Engineer: The target is a carbohydrate-binding protein from Alphaproteobacteria: MKAMLAAAVLLLAPAAANAQTAPAPAAAAPAATAIYDKALVNGWQNWSWATVELSADAGAHKPIKVEAKGWQALYLHHDPFDTTPYRGISLLIQSTGGEASFRIVAVVGGKPVTDPKSPAGAEPIPLGKVVTVTPGGWKQVQVSLRDLGVEKKQIDGFWIQNATAQDAPPVYVADVSLMQ

The starting minibinder is: SEEEKEKIKKFYQEEMNKVMREYMEDEENGHRSRKSARRFRRKLSLLPRLMRALAQSSDIEEIKEIMKELQ

Folding the sequences together gives this model.
Amino acid sequence: MKAMLAAAVLLLAPAAANAQTAPAPAAAAPAATAIYDKALVNGWQNWSWATVELSADAGAHKPIKVEAKGWQALYLHHDPFDTTPYRGISLLIQSTGGEASFRIVAVVGGKPVTDPKSPAGAEPIPLGKVVTVTPGGWKQVQVSLRDLGVEKKQIDGFWIQNATAQDAPPVYVADVSLMQ
Amino acid sequence: SEEEKEKIKKFYQEEMNKVMREYMEDEENGHRSRKSARRFRRKLSLLPRLMRALAQSSDIEEIKEIMKELQ
Repeated sequence: MKAMLAAAVLLLAPAAANAQTAPAPAAAAPAATAIYDKALVNGWQNWSWATVELSADAGAHKPIKVEAKGWQALYLHHDPFDTTPYRGISLLIQSTGGEASFRIVAVVGGKPVTDPKSPAGAEPIPLGKVVTVTPGGWKQVQVSLRDLGVEKKQIDGFWIQNATAQDAPPVYVADVSLMQ
Repeated sequence: SEEEKEKIKKFYQEEMNKVMREYMEDEENGHRSRKSARRFRRKLSLLPRLMRALAQSSDIEEIKEIMKELQ
């Protein structure tokens, strides 16, 4: 019944009980796998050290506006949870200026998962998926938990981090969810 | 108060900025310091605790103790 955990959120949307002649029903509750759907949902919190504006007035997605100086991140935090039911994270992203480079990183116990294969004698760097962020429209990004090193692990968040030392143009992030 | 929470959040953001710049600049320059690695791990064990304490509206004394350990 793995898909049924998401369906429990749908069962909390009683609007279907009165569909015959009533006015338009209230909006459905967000899916249990949702992290950000026009606002943070399902217990997710903003622990960013980049400058962020939630629910920005920038179209129907009401995105997160992220202004990340070098190495700053949008950090989406949740109380520790088991990733066994999930396979990845999905999000929409676009730049409002030029091209930018962001890294998606899983967080365990408040610390980024790091690359164990760093060069000999080097300190580990965050293990994550680097994504080129472009202007001109939403790009869907999907990253597996295996690529983030957190398959069947307990985690407490994700970073979407400026992967460079240079200030990034502002970017929008929207429709963030866990994948099943 | 909301003003105190905002000051603590700004302190968190500044400390995260400092530790990330130091850690990532060391990596780019090829200089691996045991001091900076220890400082990175120590701060990343403490800074999430500060944010959790802030989110739970914990005792101000706990927050002050965490901030003292970060310095």

Analyst: All structures and binding changes here are computed, and none is confirmed by measurement.

Engineer: What does P48T+A55S do in the binder's second helix?

Analyst: It gives a predicted gain and becomes the best design so far. Thr48 keeps proline's contact with target Gly110 and adds Trp47, while Ser55, like alanine, only grazes target Gln45. Removing proline may also steady the helix, though neither mutation is tested alone.

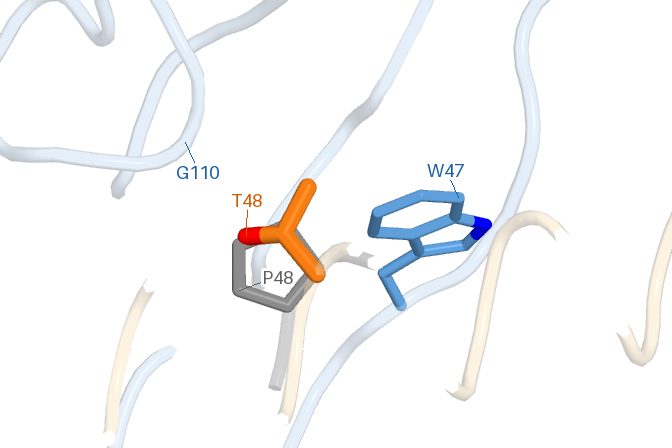
P48T beside target Trp47 and Gly110, with the old side chain gray, the new one orange and target residues blue. Throughout, dashed lines are the polar contacts of just the one model drawn; the text follows the consensus of the predictions, so the two can differ.

Engineer: And adding S33T+R41Y+S45D+R52E, in the loop and second helix?

Analyst: Predicted binding is about the same, so these are dropped. Tyr41 rests on target Lys111 as arginine did. Asp45 loses serine's hydrogen bond to that lysine, while Glu52 settles against target Trp47, perhaps compensating.

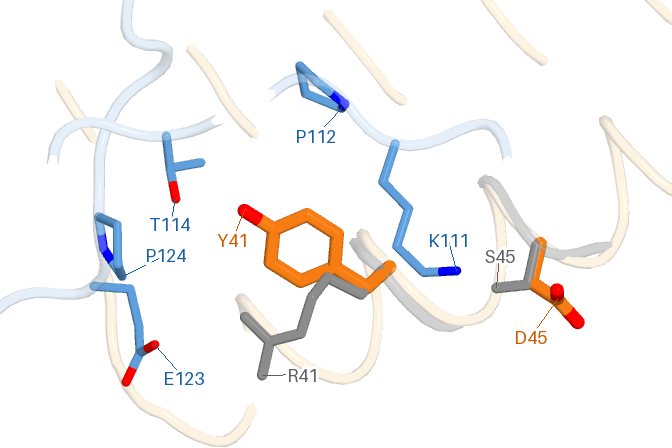
R41Y and S45D near target Lys111 and Glu123.

Engineer: What about E27L+R49E, one in each helix?

Analyst: The modelled interaction holds level, and neither is kept. Leu27 trades target Ile125 for Glu123 and Pro126, and position 49 makes no lasting contact either way. Binder Asp26 now lies near Glu123, where like charges could offset any benefit.

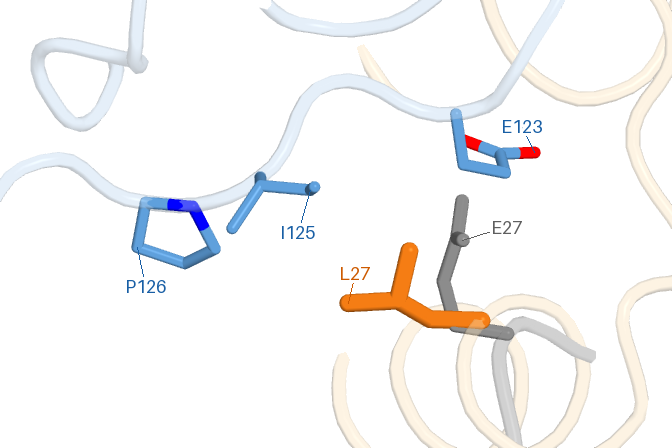
E27L with target Glu123, Ile125 and Pro126.

Engineer: How does Y12I+R41L fare?

Analyst: This mutant is predicted to bind far more weakly. In the first helix, Tyr12 lay against target Trp47 and hydrogen-bonded to its backbone; isoleucine does neither. Leu41 still touches target Lys111, so the missing ring is the likelier cause.

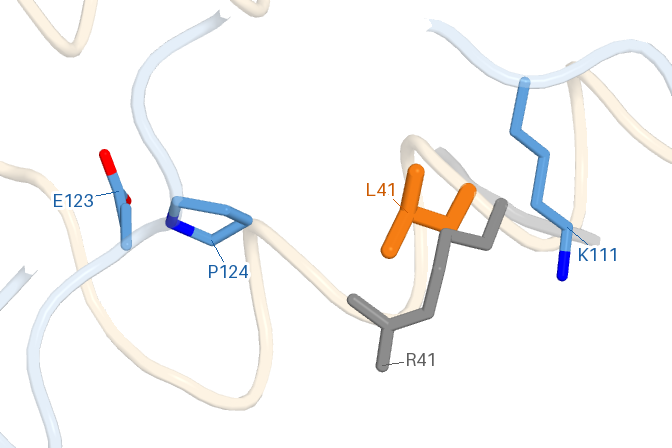
R41L near target Lys111, Glu123 and Pro124.

Engineer: Next is Y23K+T48L.

Analyst: That brings a large predicted loss. In the first helix, Lys23 still touches target Glu123 but lacks tyrosine's hydrogen bond to the Pro124 backbone, and binder Glu27 leaves Ile125. Leu48 keeps threonine's partners. A flexible lysine may support this target loop less well than a ring.

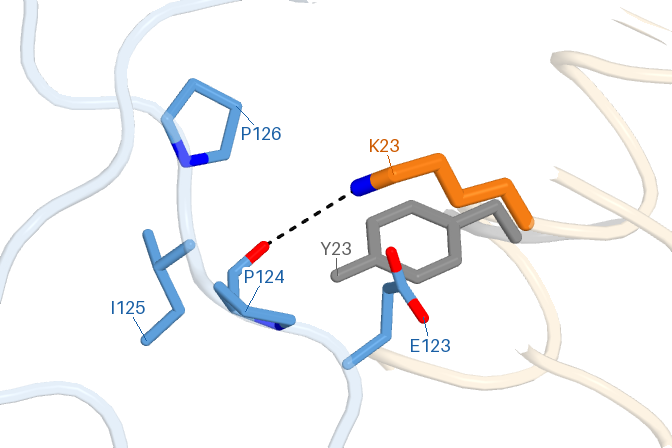
Y23K beside target Glu123 through Pro126.

Engineer: What happens with Y12W+E27D+E28G+L44R?

Analyst: The modelled interaction gets much weaker. Trp12 spreads across target Trp47, Ser48 and Trp49 but loses the backbone hydrogen bond. Asp27 and Gly28 give up target Ile125 and Trp71, respectively, and Arg44 puts a positive charge against Lys111. Any of these could contribute.

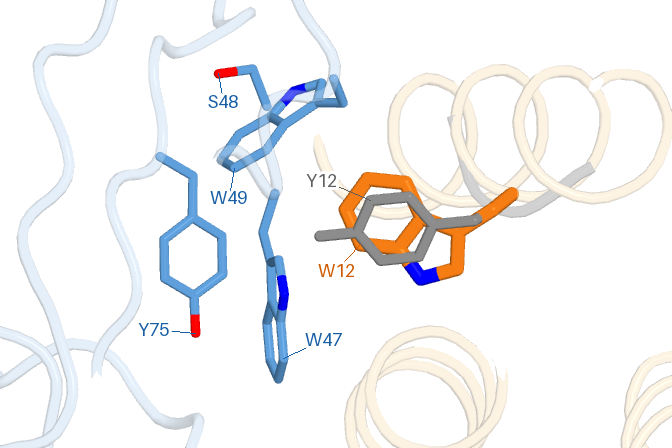
Y12W with target Trp47, Ser48, Trp49 and Tyr75.

Engineer: And M16F+A37Y+S45W+M51G, across both helices?

Analyst: It is expected to reduce affinity sharply, and the binder docks differently. Met16 lay on target Trp49, whereas Phe16 meets Lys65, Thr96, Pro170 and Tyr172. The other three positions lose their contacts. Added bulk and the loss of Met51 from target Trp47 may both disfavor the original fit.

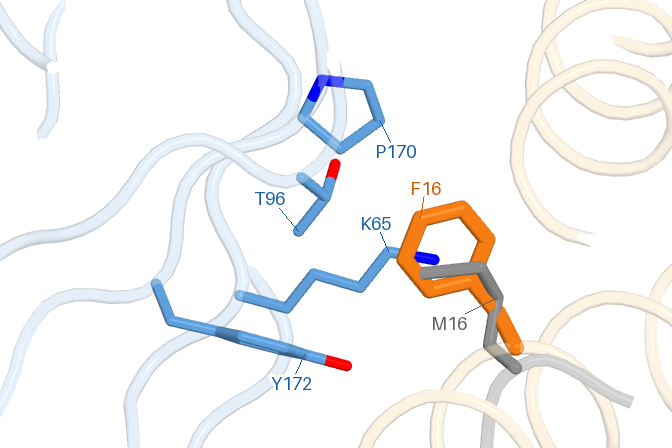
M16F near target Lys65, Thr96, Pro170 and Tyr172, with the old binder laid onto the new pose.

Engineer: What does N17P+R32Y do?

Analyst: The predicted loss is large. Pro17 touches target Trp49 but gives up asparagine's hydrogen bond to Gln72, and binder Gln13 loses its hold on Ser48 and Trp49. Proline probably distorts the first helix. In the loop, Tyr32 keeps target Ala122 and adds Glu123.

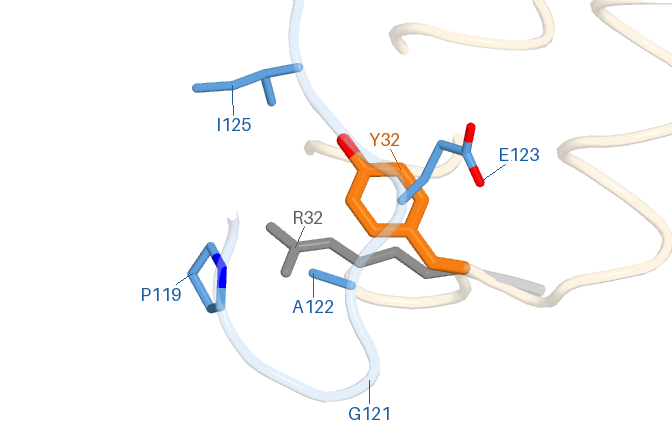
R32Y near target Ala122 and Glu123.

Engineer: How about A37Q+R52Y in the second helix?

Analyst: Expected affinity hardly moves, so the first mutant remains the best design so far. Tyr52 lies against target Trp47 and hydrogen-bonds to His77, where arginine made only glancing contacts. Gln37 sits more loosely on target Glu123 than alanine did, so the effects may cancel.

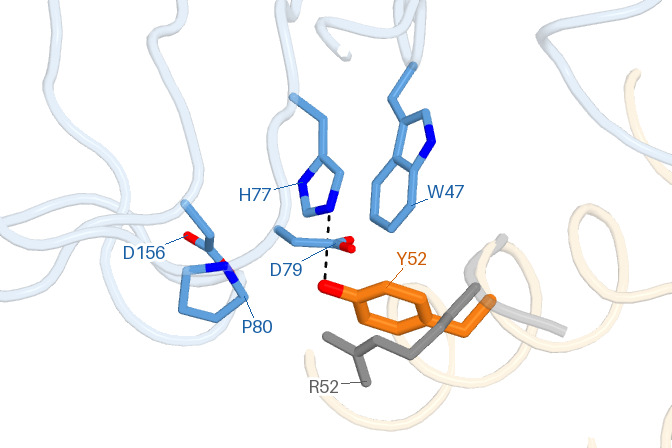
R52Y with target Trp47, His77 and Asp156.

Engineer: And M20L+R32L+L44H+R52Y?

Analyst: This mutant is predicted to bind much more weakly, and its placement is too uncertain to describe new contacts. Previously, Met20 in the first helix lay against target Trp49 and Trp159, and Leu44 against Lys111. Branched leucine and polar histidine might fit those spots poorly.

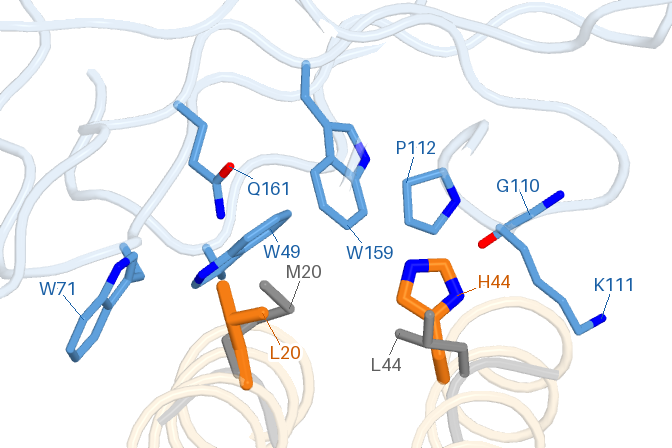
M20L and L44H near target Trp49, Trp159 and Lys111, with the mutant laid onto the earlier design's pose.

Engineer: What comes of E27L+R32L+R38E+S45D?

Analyst: It is expected to enhance affinity and becomes the best design so far. Leu27 keeps target Ile125 and adds Pro126, both suited to a nonpolar side chain. Leu32 moves from target Ala122 to Glu123, Asp45 forms a salt bridge with Lys111, and Glu38 has no steady partner. Binder Tyr23 loses its hydrogen bond to Pro124. E27L, R32L and S45D each appeared earlier without a predicted gain, so context seems to matter.

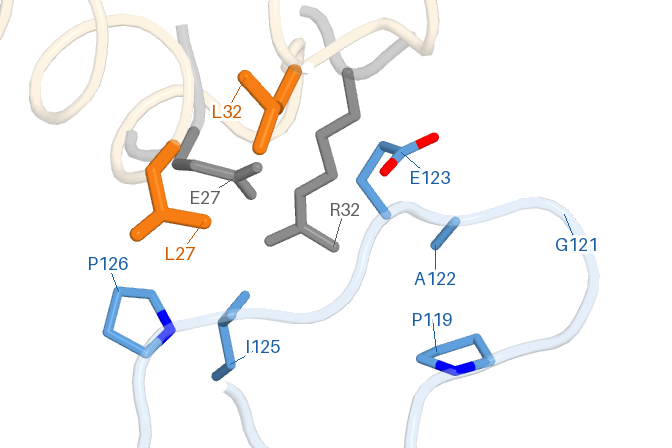
R32L and E27L near target Glu123, Ile125 and Pro126.

Engineer: Building on that, what does Y12I+R34W do?

Analyst: The modelled interaction gets weaker. Isoleucine again loses both of tyrosine's interactions with target Trp47, while Trp34 in the second helix gives up only a faint contact with Glu123. Position 12 again looks the likelier cause.

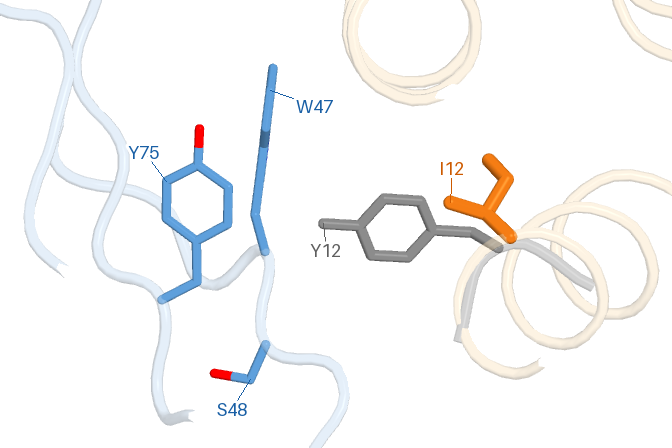
Y12I with target Trp47, Ser48 and Tyr75.

Engineer: And Y12H+D26L, both in the first helix?

Analyst: Predicted binding is essentially unchanged, and they are not kept. His12 stays against target Trp47 without the hydrogen bond, suggesting that ring contact matters more than that bond. Position 26 has no stable partner before or after.

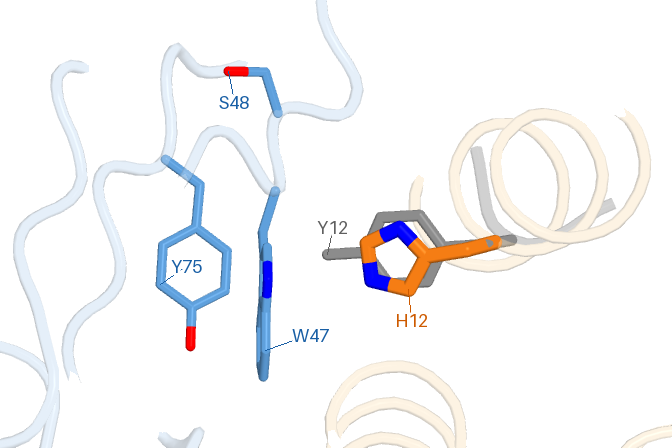
Y12H with target Trp47, Ser48 and Tyr75.

Engineer: What about N17T+R41Y?

Analyst: There is no clear predicted change, so the best design so far stands. Thr17 preserves the hydrogen bond to target Gln72. Tyr41 stays on Lys111 but loses arginine's salt bridge to Glu123, which binder Arg34 picks up, possibly compensating. Binder Asp45 also loses its salt bridge.

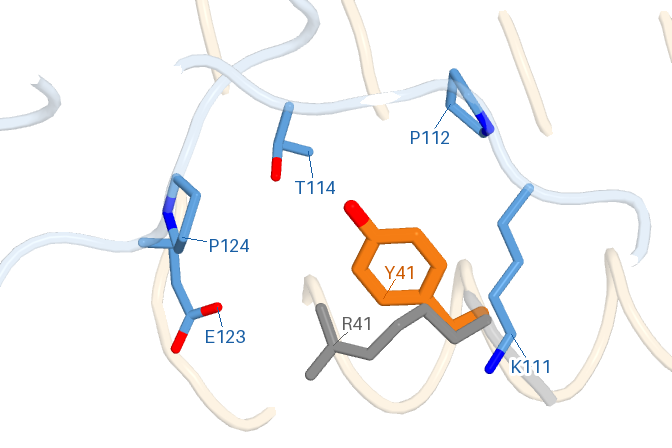
R41Y near target Lys111, Pro112 and Glu123.

Engineer: How does K9L+Y12F+M20Y+E25Y, all in the first helix, turn out?

Analyst: It shows a large predicted loss, with the binder shifted. Tyr20 keeps target Trp49 and Trp159, adds Trp71 and hydrogen-bonds to Gln161. However, Phe12 only brushes Trp47, Tyr25 leaves Trp71, and Leu9 makes no steady contact. The bulkier residue at 20 may push its neighbors out of place.

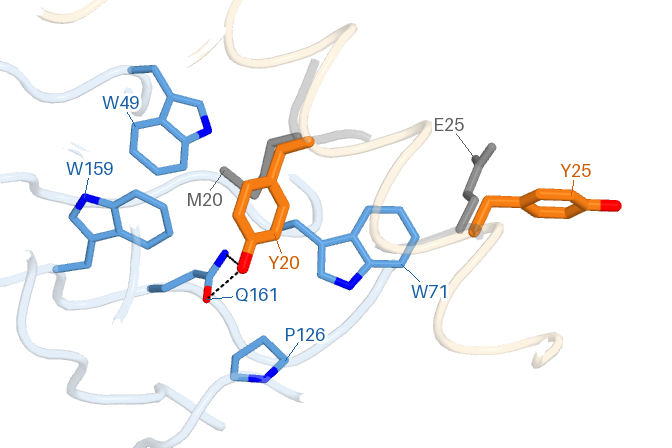
M20Y and E25Y near target Trp49, Trp71, Trp159 and Gln161.

Engineer: Which design is best overall, and what does this target want?

Analyst: The best carries P48T+A55S and E27L+R32L+R38E+S45D, and is predicted to bind far more tightly than the start: SEEEKEKIKKFYQEEMNKVMREYMEDLENGHLSRKSAERFRRKLDLLTRLMRALSQSSDIEEIKEIMKELQ

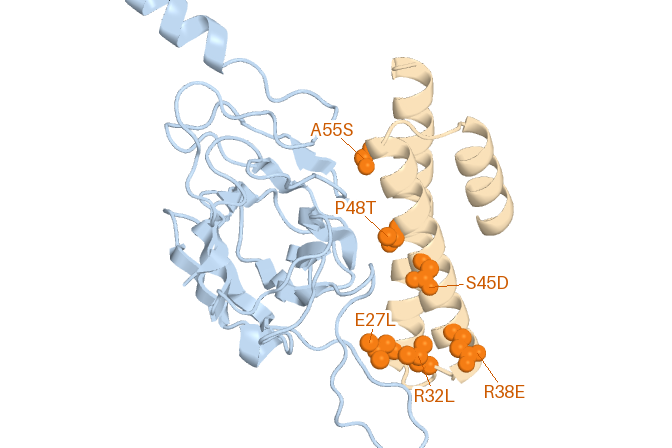
The final complex, with the target pale blue, the binder pale orange and side chains that differ from the start as orange spheres.

Analyst: The predictions favor covering the target's exposed tryptophans. Trp47 takes tyrosine or histidine at binder position 12, supported by Thr48 and Met51. Flexible binder Met16 and Met20 cover Trp49, with Met20 also reaching Trp159, and binder Met24 lies on Trp71. Asparagine or threonine at 17 supplies a hydrogen bond to target Gln72.

They also favor binder Tyr23 and Leu27 against target Pro126, with Leu27 reaching Ile125, and Leu44 along target Lys111. Binder Asp45 and Arg41 offer opposite charges to Lys111 and Glu123, though those bridges appear replaceable.

They argue against isoleucine at 12, proline at 17, lysine at 23, and replacing the methionines at 16, 20 or 51. Each of these came with other mutations, so the individual blame is inferred.